The starting design is a 66-residue minibinder with both strands and helices, and the model cannot place it on its target with any confidence. That target is LptA, a lipopolysaccharide export protein, here from Motiliproteus. Every structure below is computed, and each outcome reflects a prediction about the interface rather than a measured affinity.

Target sequence: MRQTSRCSRLIGSLCLSALMLASTAVQALPEDKEQPINIAADSAELDDGKRTAIYTGAVKLVQGTLELEADKLTLYADDKGDINRIVATGKPAHFQQQHQAGAPLTHGYGLTIEFEVLKDLLTLTEQAKLVRASDTFTGQQIKVNTNSNVIRAFSDESKPSSRVEMVIQPRSDKKDNSKEDNAQ

Starting binder: EMTVTVRMSPERLERFLREIRRAAAEMGVTLKIVYNDDGTVTITFKGSKTQYLFYWLFSFMRRRSQ

A model of the two together, with the target as the first chain:
Amino acid sequence: MRQTSRCSRLIGSLCLSALMLASTAVQALPEDKEQPINIAADSAELDDGKRTAIYTGAVKLVQGTLELEADKLTLYADDKGDINRIVATGKPAHFQQQHQAGAPLTHGYGLTIEFEVLKDLLTLTEQAKLVRASDTFTGQQIKVNTNSNVIRAFSDESKPSSRVEMVIQPRSDKKDNSKEDNAQ
Amino acid sequence: EMTVTVRMSPERLERFLREIRRAAAEMGVTLKIVYNDDGTVTITFKGSKTQYLFYWLFSFMRRRSQ
Repeated sequence: MRQTSRCSRLIGSLCLSALMLASTAVQALPEDKEQPINIAADSAELDDGKRTAIYTGAVKLVQGTLELEADKLTLYADDKGDINRIVATGKPAHFQQQHQAGAPLTHGYGLTIEFEVLKDLLTLTEQAKLVRASDTFTGQQIKVNTNSNVIRAFSDESKPSSRVEMVIQPRSDKKDNSKEDNAQ
Repeated sequence: EMTVTVRMSPERLERFLREIRRAAAEMGVTLKIVYNDDGTVTITFKGSKTQYLFYWLFSFMRRRSQ
């Protein structure tokens, strides 16, 4: 009987369960959220009544592993003074962040980048591009739920040439090298 | 040289200006303050450490309940 198969399945299940827990627990935003925010810009406009801060001119925001570059950056605060929405615009705006410990940086591009903190929703709009390891997503708009890591990409239905494109690196199969024909 | 424009109630503005003058002095950053006709105040910062004042400005706004 396949005793080793049952043991392998049990060990695999525990490892998979641990990976699932780690995936839900390894959102980069919690640790980055605890780090100081450093913002550089040419000018800023703070409106206490609107609870907004607008930074303009070669804007760079750094918080932990999060780095954001834009021409303009708007921060919105709630009644308690906590940031609940971030909007960046540029040609393009760019962010990078380590989404998991040990993972390569995630890069995002768009003419507009918006993060809605309470929704865990990151939106890249217009000339949107997301690069995660060797995977690339492009479209008119890309939405990422930063808690579940679900990525959705959308085309601009009003433009015939607008397409969603995805380039995924094939996974190597170490167990079957002999099947690798020279289709390389 | 960097500029910041703020809009605040008179009470918070007085506290803000007092605290930003203190912070700028500690960092060796020179301030120029202009009161605008629309009720805003524009602050010009000169010095190599102005980026720390931008972060302080946002942190001050976040502490408005204090």

The first round tries F54I, in the binder's second helix, and the prediction is essentially unchanged. Neither the aromatic ring nor the branched isoleucine yields a reliable pose, so there are no contacts to compare. The starting sequence remains the working design.

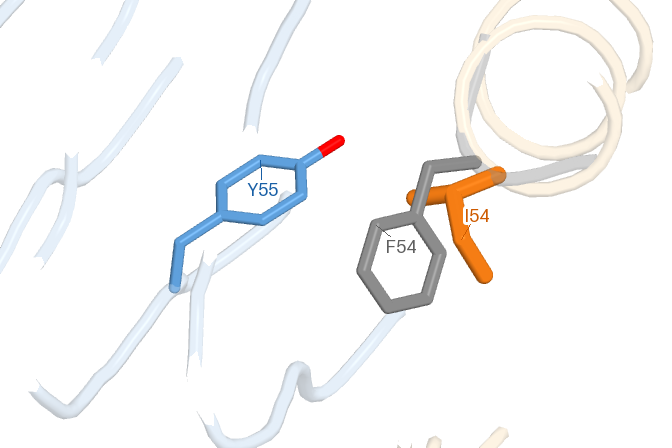
F54I near target Tyr55, with the old binder laid onto the new pose; in the close-ups, old side chains are gray, new ones orange and target residues blue. The close-ups each come from a single predicted structure, whose polar contacts are dashed; the text goes by what most predictions agree on, which may be fewer bonds.

R64I, in the loop at the binder's C-terminus, brings a predicted loss. It trades a flexible, positively charged side chain for a hydrophobic one, but with both poses uncertain, no contact explains the result. Arg64 stays.

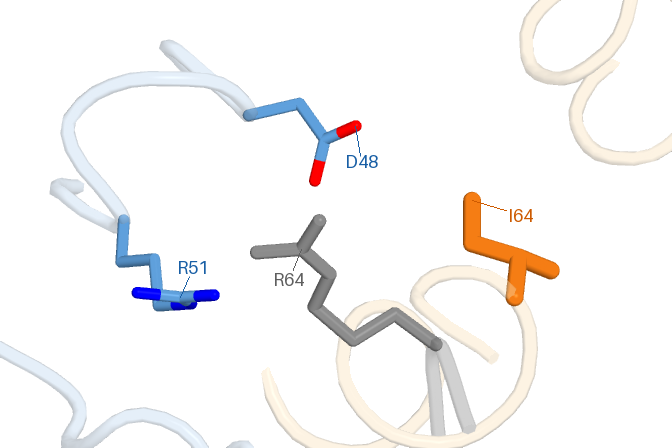
R64I with target Asp48 and Arg51.

With V4A, in the binder's first strand, the modelled interface improves. The binder now has a credible pose, in which Ala4 just grazes target Ala44 and the strand around it pairs with a target strand through backbone hydrogen bonds. Alanine adds little contact of its own, so the likely benefit is clearance: a smaller side chain may let the two backbones draw together. This becomes the working design.

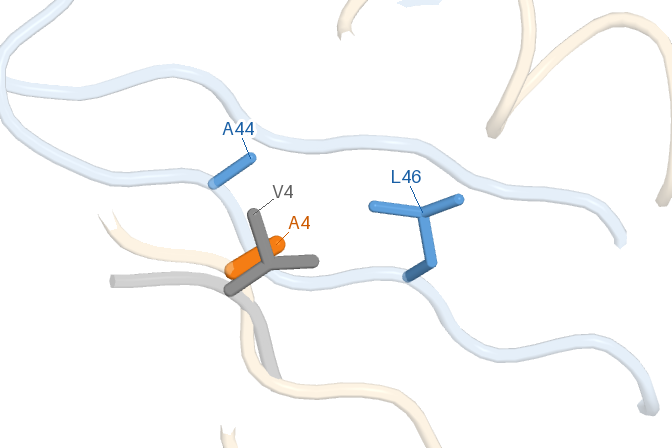
V4A with target Ala44 and Leu46.

The next round combines L57S/F58V/R64L, and predicted affinity falls. Binder Leu57 rests against target Leu46, whereas serine only brushes that residue and target Tyr55. Binder Phe58 lies against target Ala53, Leu75 and Ile83, and Arg64 against target Asp48; neither replacement keeps a steady contact. Binder Val6 picks up Leu46, but hydrogen bonds from binder Phe54 and Arg62 disappear. Pulling a ring off a hydrophobic patch is a plausible cost, though the three substitutions cannot be separated. None is kept.

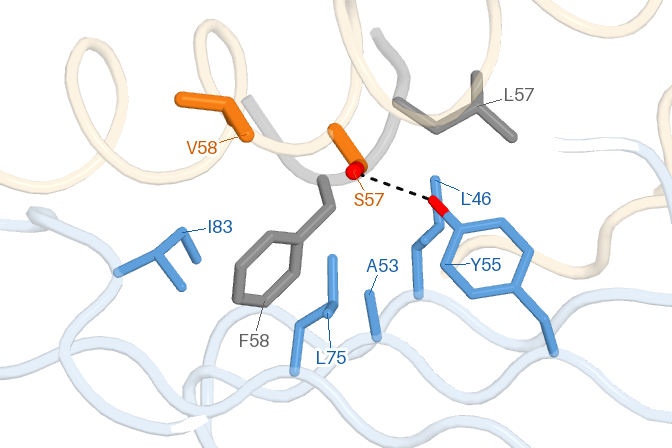
F58V and L57S with target Leu46, Ala53, Tyr55, Leu75 and Ile83, the old binder laid onto the new pose.

R12Q, in the first helix, scores below the working design. Binder Arg12 lies against target Asp48 and forms a salt bridge with it, while the shorter, neutral glutamine hardly reaches it. This single substitution suggests that the charge pair is worth having, and Arg12 is retained.

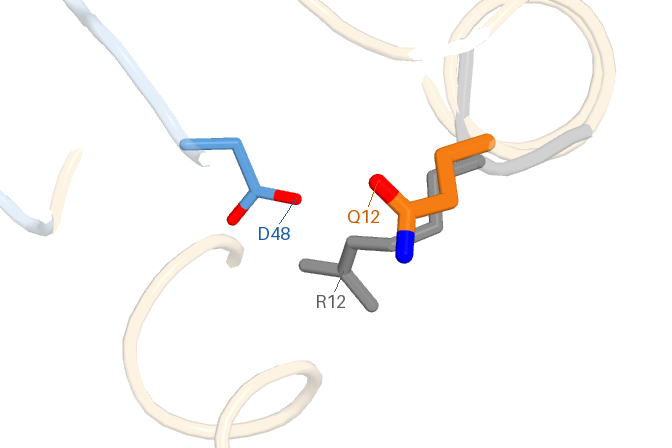
R12Q with target Asp48.

R7M leaves predicted affinity about where it was. Binder residue 7, in the first strand, makes backbone hydrogen bonds to target Leu46 and Asp48 and leans on Asp47, and methionine preserves all of this. Only the contact between binder Leu57 and Leu46 slips. In this pose, the position seems to work mainly through its backbone. The working design keeps its arginine.

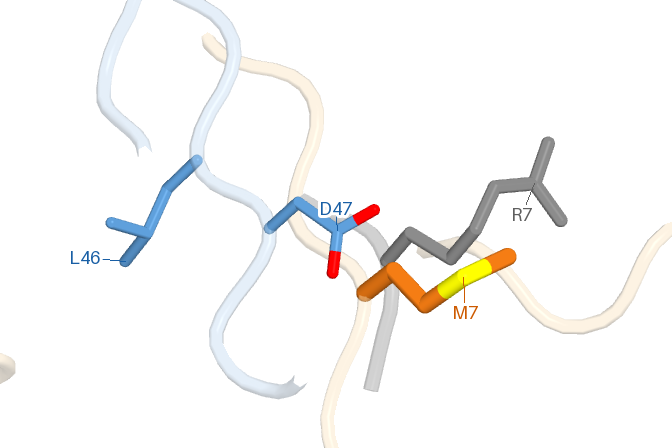
R7M with target Leu46 and Asp47.

Under M8L/Y52F, the modelled interface deteriorates. Binder Met8, in the loop after the first strand, sits against target Asp48, and binder Tyr52, in the second helix, against target Asn38. With a branched side chain at one and no hydroxyl at the other, the pose becomes uncertain. Either conservative change could be responsible, and both are dropped.

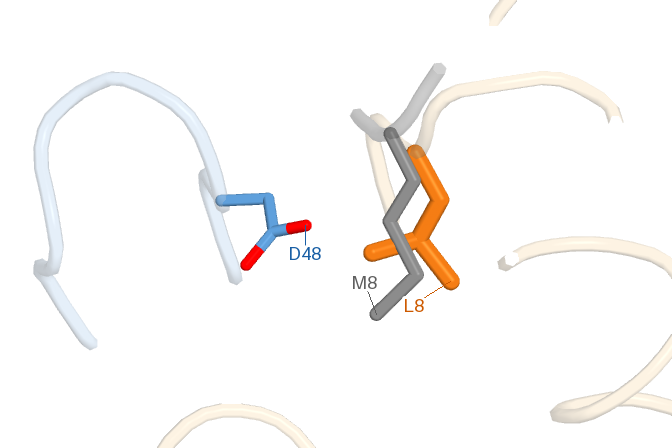
M8L with target Asp48.

A4R produces a large predicted loss. Where binder Ala4 lightly meets target Ala44, arginine introduces a long, charged side chain, and the model no longer settles on a pose. Together with the earlier valine, this suggests that there is little room beside the paired strands. Ala4 stays.

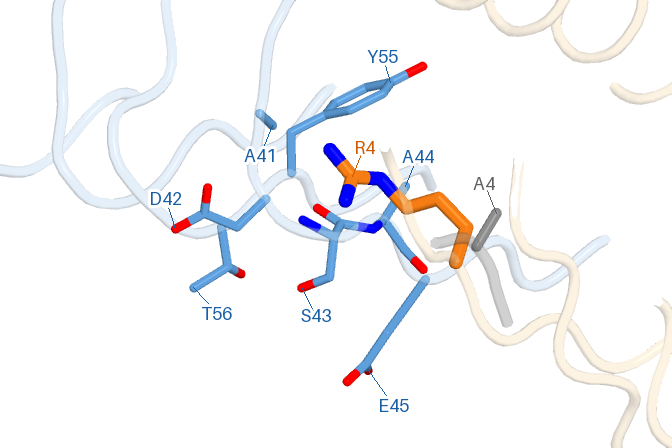
A4R laid onto the earlier design's pose, with target Ala41, Asp42, Ser43, Ala44, Glu45, Tyr55 and Thr56.

For K46R/L57A, predicted affinity rises. Binder position 46, in the third strand, has no lasting target contact as either lysine or arginine. Binder Ala57 retains only a trace of the leucine's contact with target Leu46, but binder Val6 now packs there, and binder Gln51 reaches target Asn38. A salt bridge from binder Arg62 to target Asp82 is lost. A smaller residue 57 may let the binder settle differently, although Val6 also gained this contact in the lower-scoring round with Ser57, so that alone does not explain the gain. Both substitutions enter the working design.

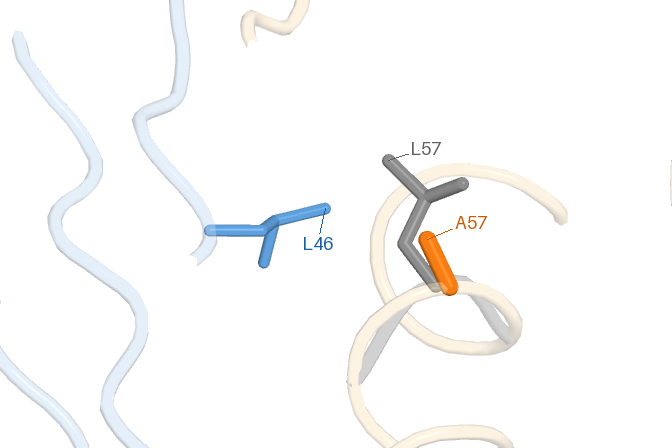
L57A with target Leu46.

The modelled interface deteriorates sharply with E1R/M61F/R64S. Binder residue 1 only skims target Asp42, whatever its charge. Binder Met61, in the second helix, spans target Leu46, Asp47, Asp48, Arg51 and Thr52, whereas phenylalanine holds only Asp48. Binder Arg64, despite sitting close to the like-charged target Arg51, makes a salt bridge and a backbone hydrogen bond with Asp48, and serine keeps neither. Binder Phe54 and Tyr55 shed contacts too, while Met2 gains one. The changes at 61 and 64 are the likelier causes, and the whole set is discarded.

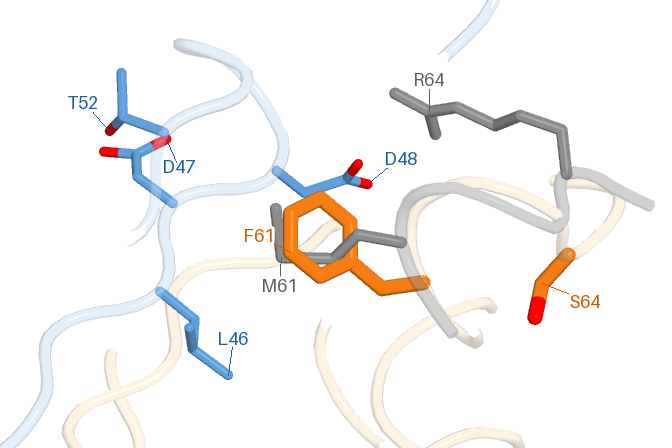
M61F and R64S with target Leu46, Asp47, Asp48 and Thr52, the old binder laid onto the new pose.

T3L/A4Y/F54I scores far below the working design, and no dependable pose remains. Before the change, binder Thr3 pairs its backbone with target Asp42 and Ala44, Ala4 sits beside Ala44, and binder Phe54 covers target Ala41, Ser43, Ala44 and Tyr55. A bulky tyrosine at position 4 fits the idea of crowding, but losing the Phe54 ring could matter too, since the earlier neutral result for F54I came from a binder with no settled pose. All three are set aside.

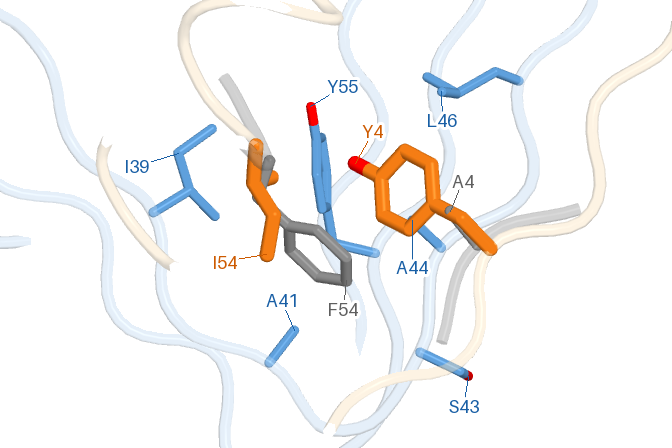
F54I and A4Y laid onto the earlier design's pose, with target Ile39, Ala41, Ser43, Ala44, Leu46 and Tyr55.

Predicted affinity decreases steeply with V6M/F58L. Binder Val6 rests on target Leu46, and binder Phe58 on target Thr52, Ala53, Leu75, Ala77 and Ile83. Both replacements are hydrophobic, yet the pose becomes unreliable. Shape probably matters here: methionine is longer than valine, and leucine lacks the ring's broad face. Neither is tested alone, and neither is carried forward.

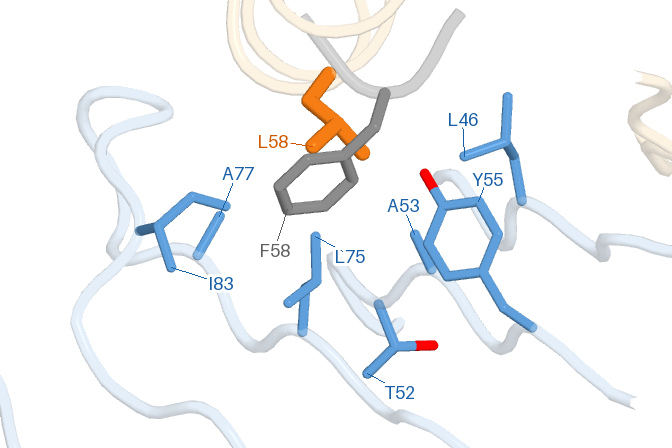
F58L with target Leu46, Thr52, Ala53, Tyr55, Leu75, Ala77 and Ile83.

R12Q/M61I/R62N gives a large predicted loss and leaves the binder's placement in doubt. The substitutions remove the Arg12 salt bridge to target Asp48, put a shorter, branched side chain where Met61 stretches across the target, and shorten Arg62, which lies along target Gly81 and Ile83 and hydrogen-bonds to the Gly81 backbone. R12Q is already unfavorable by itself, and the other two may add to its cost. The working design is unchanged.

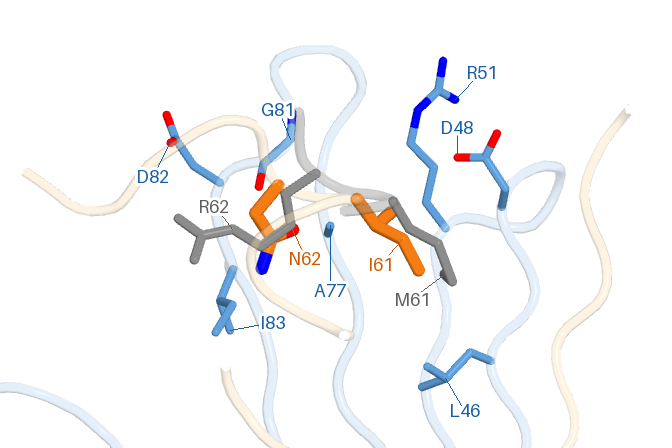
R62N and M61I with target Leu46, Asp48, Arg51, Ala77, Gly81, Asp82 and Ile83.

M61W yields a predicted gain. Like methionine, tryptophan touches target Leu46, Arg51 and Thr52. It gives up Asp48 but extends to Ala53, Ala77 and Ile83, and it hydrogen-bonds to the backbone of Asp47. A broad ring bearing an NH group seems well suited to this hydrophobic patch with a polar rim; the phenylalanine and isoleucine tried earlier have no such donor. Elsewhere, binder Arg7 gains a salt bridge to Asp47, and the contacts around target Asn38 and Ile39 rearrange. Trp61 joins the working design.

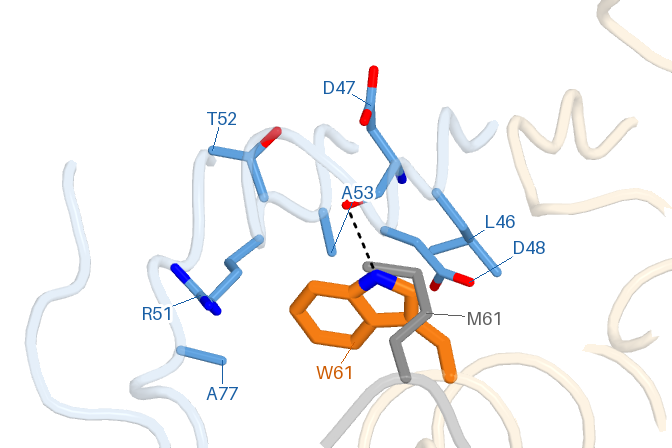
M61W with target Leu46, Asp47, Asp48, Arg51, Thr52, Ala53 and Ala77.

With R12V/F58D, predicted affinity falls a long way, and the model loses its hold on the pose. Valine cannot reproduce the salt bridge from binder Arg12 to target Asp48. Binder Phe58 by now lies among target Ile37, Ile39, Ala53, Tyr55, Leu75 and Ile83, a greasy setting where an aspartate's charge would be costly to bury. Both changes plausibly contribute, and both are rejected.

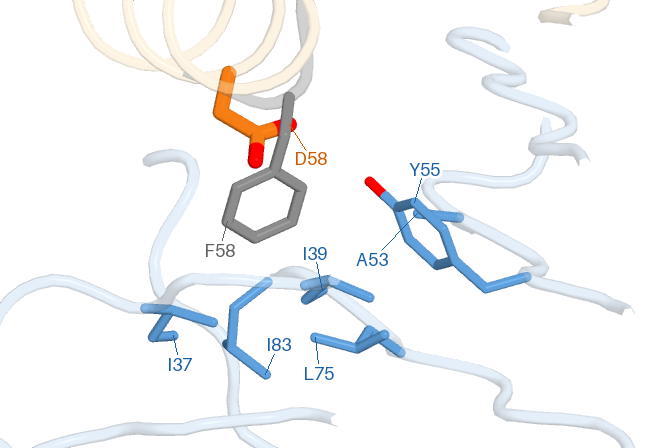
F58D laid onto the earlier design's pose, with target Ile37, Ile39, Ala53, Tyr55, Leu75 and Ile83.

R7M/M8Y/R12E also scores far below the working design, with no trustworthy pose. All three binder positions face the acidic pair of target Asp47 and Asp48. The variant removes the salt bridges made by Arg7 and Arg12, adds bulk where Met8 meets Asp48, and puts a negative charge near that aspartate. Repulsion is a reasonable suspect. R7M was neutral earlier, but that was before Arg7 had its salt bridge. None of the three is adopted.

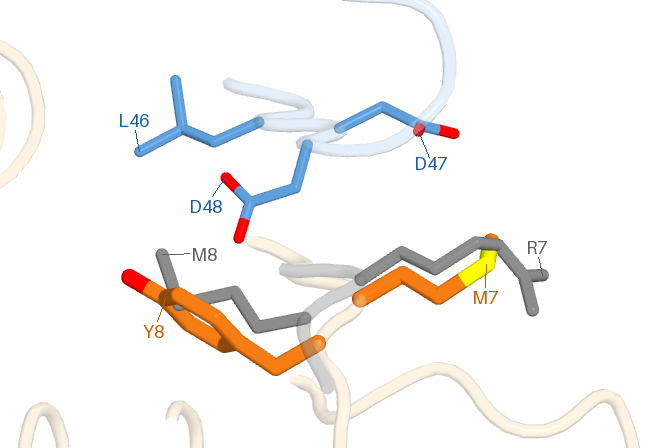
R7M and M8Y laid onto the earlier design's pose, with target Leu46, Asp47 and Asp48.

Predicted affinity increases with T3I/S48E/Y55Q. Binder Ile3 keeps the threonine's backbone hydrogen bonds to target Asp42 and Ala44, and binder loop position 48 makes no steady contact before or after. Binder Tyr55 packs against target Ile37 and Asn38, while glutamine only grazes Asn38 and Ile39. Binder Arg64 also loses its packing and backbone hydrogen bond with target Asp48. Isoleucine generally suits strands, but the contacts do not account for this gain. All three are carried forward.

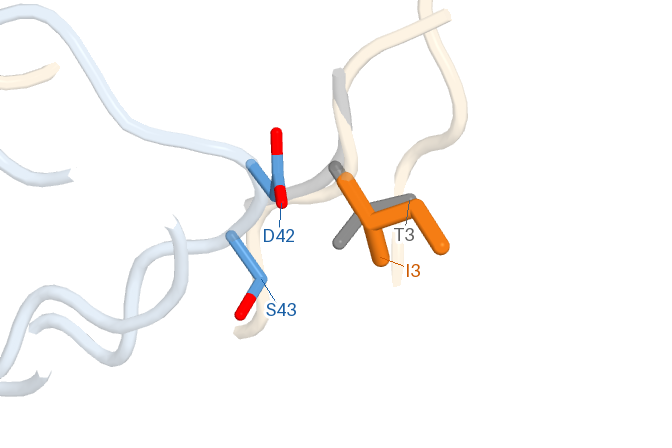
T3I with target Asp42 and Ser43.

That design, carrying T3I/V4A/K46R/S48E/Y55Q/L57A/M61W, is the best of the run. It scores far above the start, and its interface is predicted with confidence.

Final binder: EMIATVRMSPERLERFLREIRRAAAEMGVTLKIVYNDDGTVTITFRGEKTQYLFQWAFSFWRRRSQ

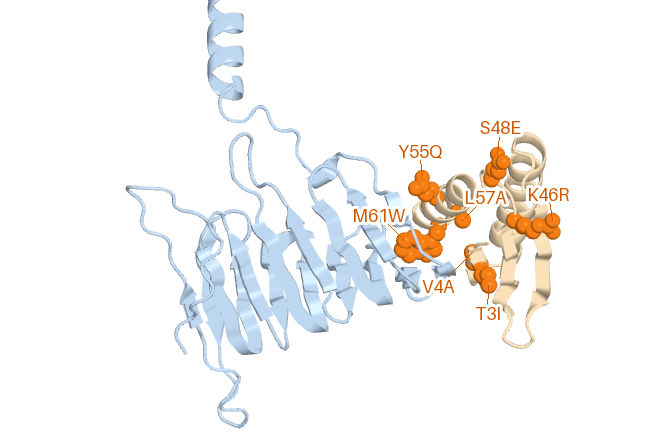
The whole final complex, with the target in pale blue, the binder in pale orange and side chains that differ from the start as orange spheres.

For this target, the predictions favor a binder that pairs a strand with the stretch from target Asp42 to Asp48. Binder residues 3, 5 and 7 supply the backbone hydrogen bonds, and Val6 rests on target Leu46. Position 4 does best with a small side chain: alanine scores above valine and far above arginine.

Beside the strand, they favor aromatic residues along the second helix. Binder Phe54 covers target Ala41, Ser43, Ala44 and Tyr55, and Phe58 meets target Ile37, Ile39, Tyr55 and Leu75. Trp61 reaches from target Leu46 to Ile83 and adds a hydrogen bond to the Asp47 backbone. Of these three, only Trp61 is supported by a single substitution, though every variant that replaces Phe58 scores lower. Binder position 57 can be as small as alanine.

At the rim, they favor positive charge facing target Asp47 and Asp48, most clearly from binder Arg12 and also from Arg7, with Met8 alongside and Arg62 reaching the backbone of target Gly81. The changes to avoid, as far as these models can say, are bulk at position 4, smaller or charged replacements for Phe58, and neutral or acidic side chains in place of Arg12.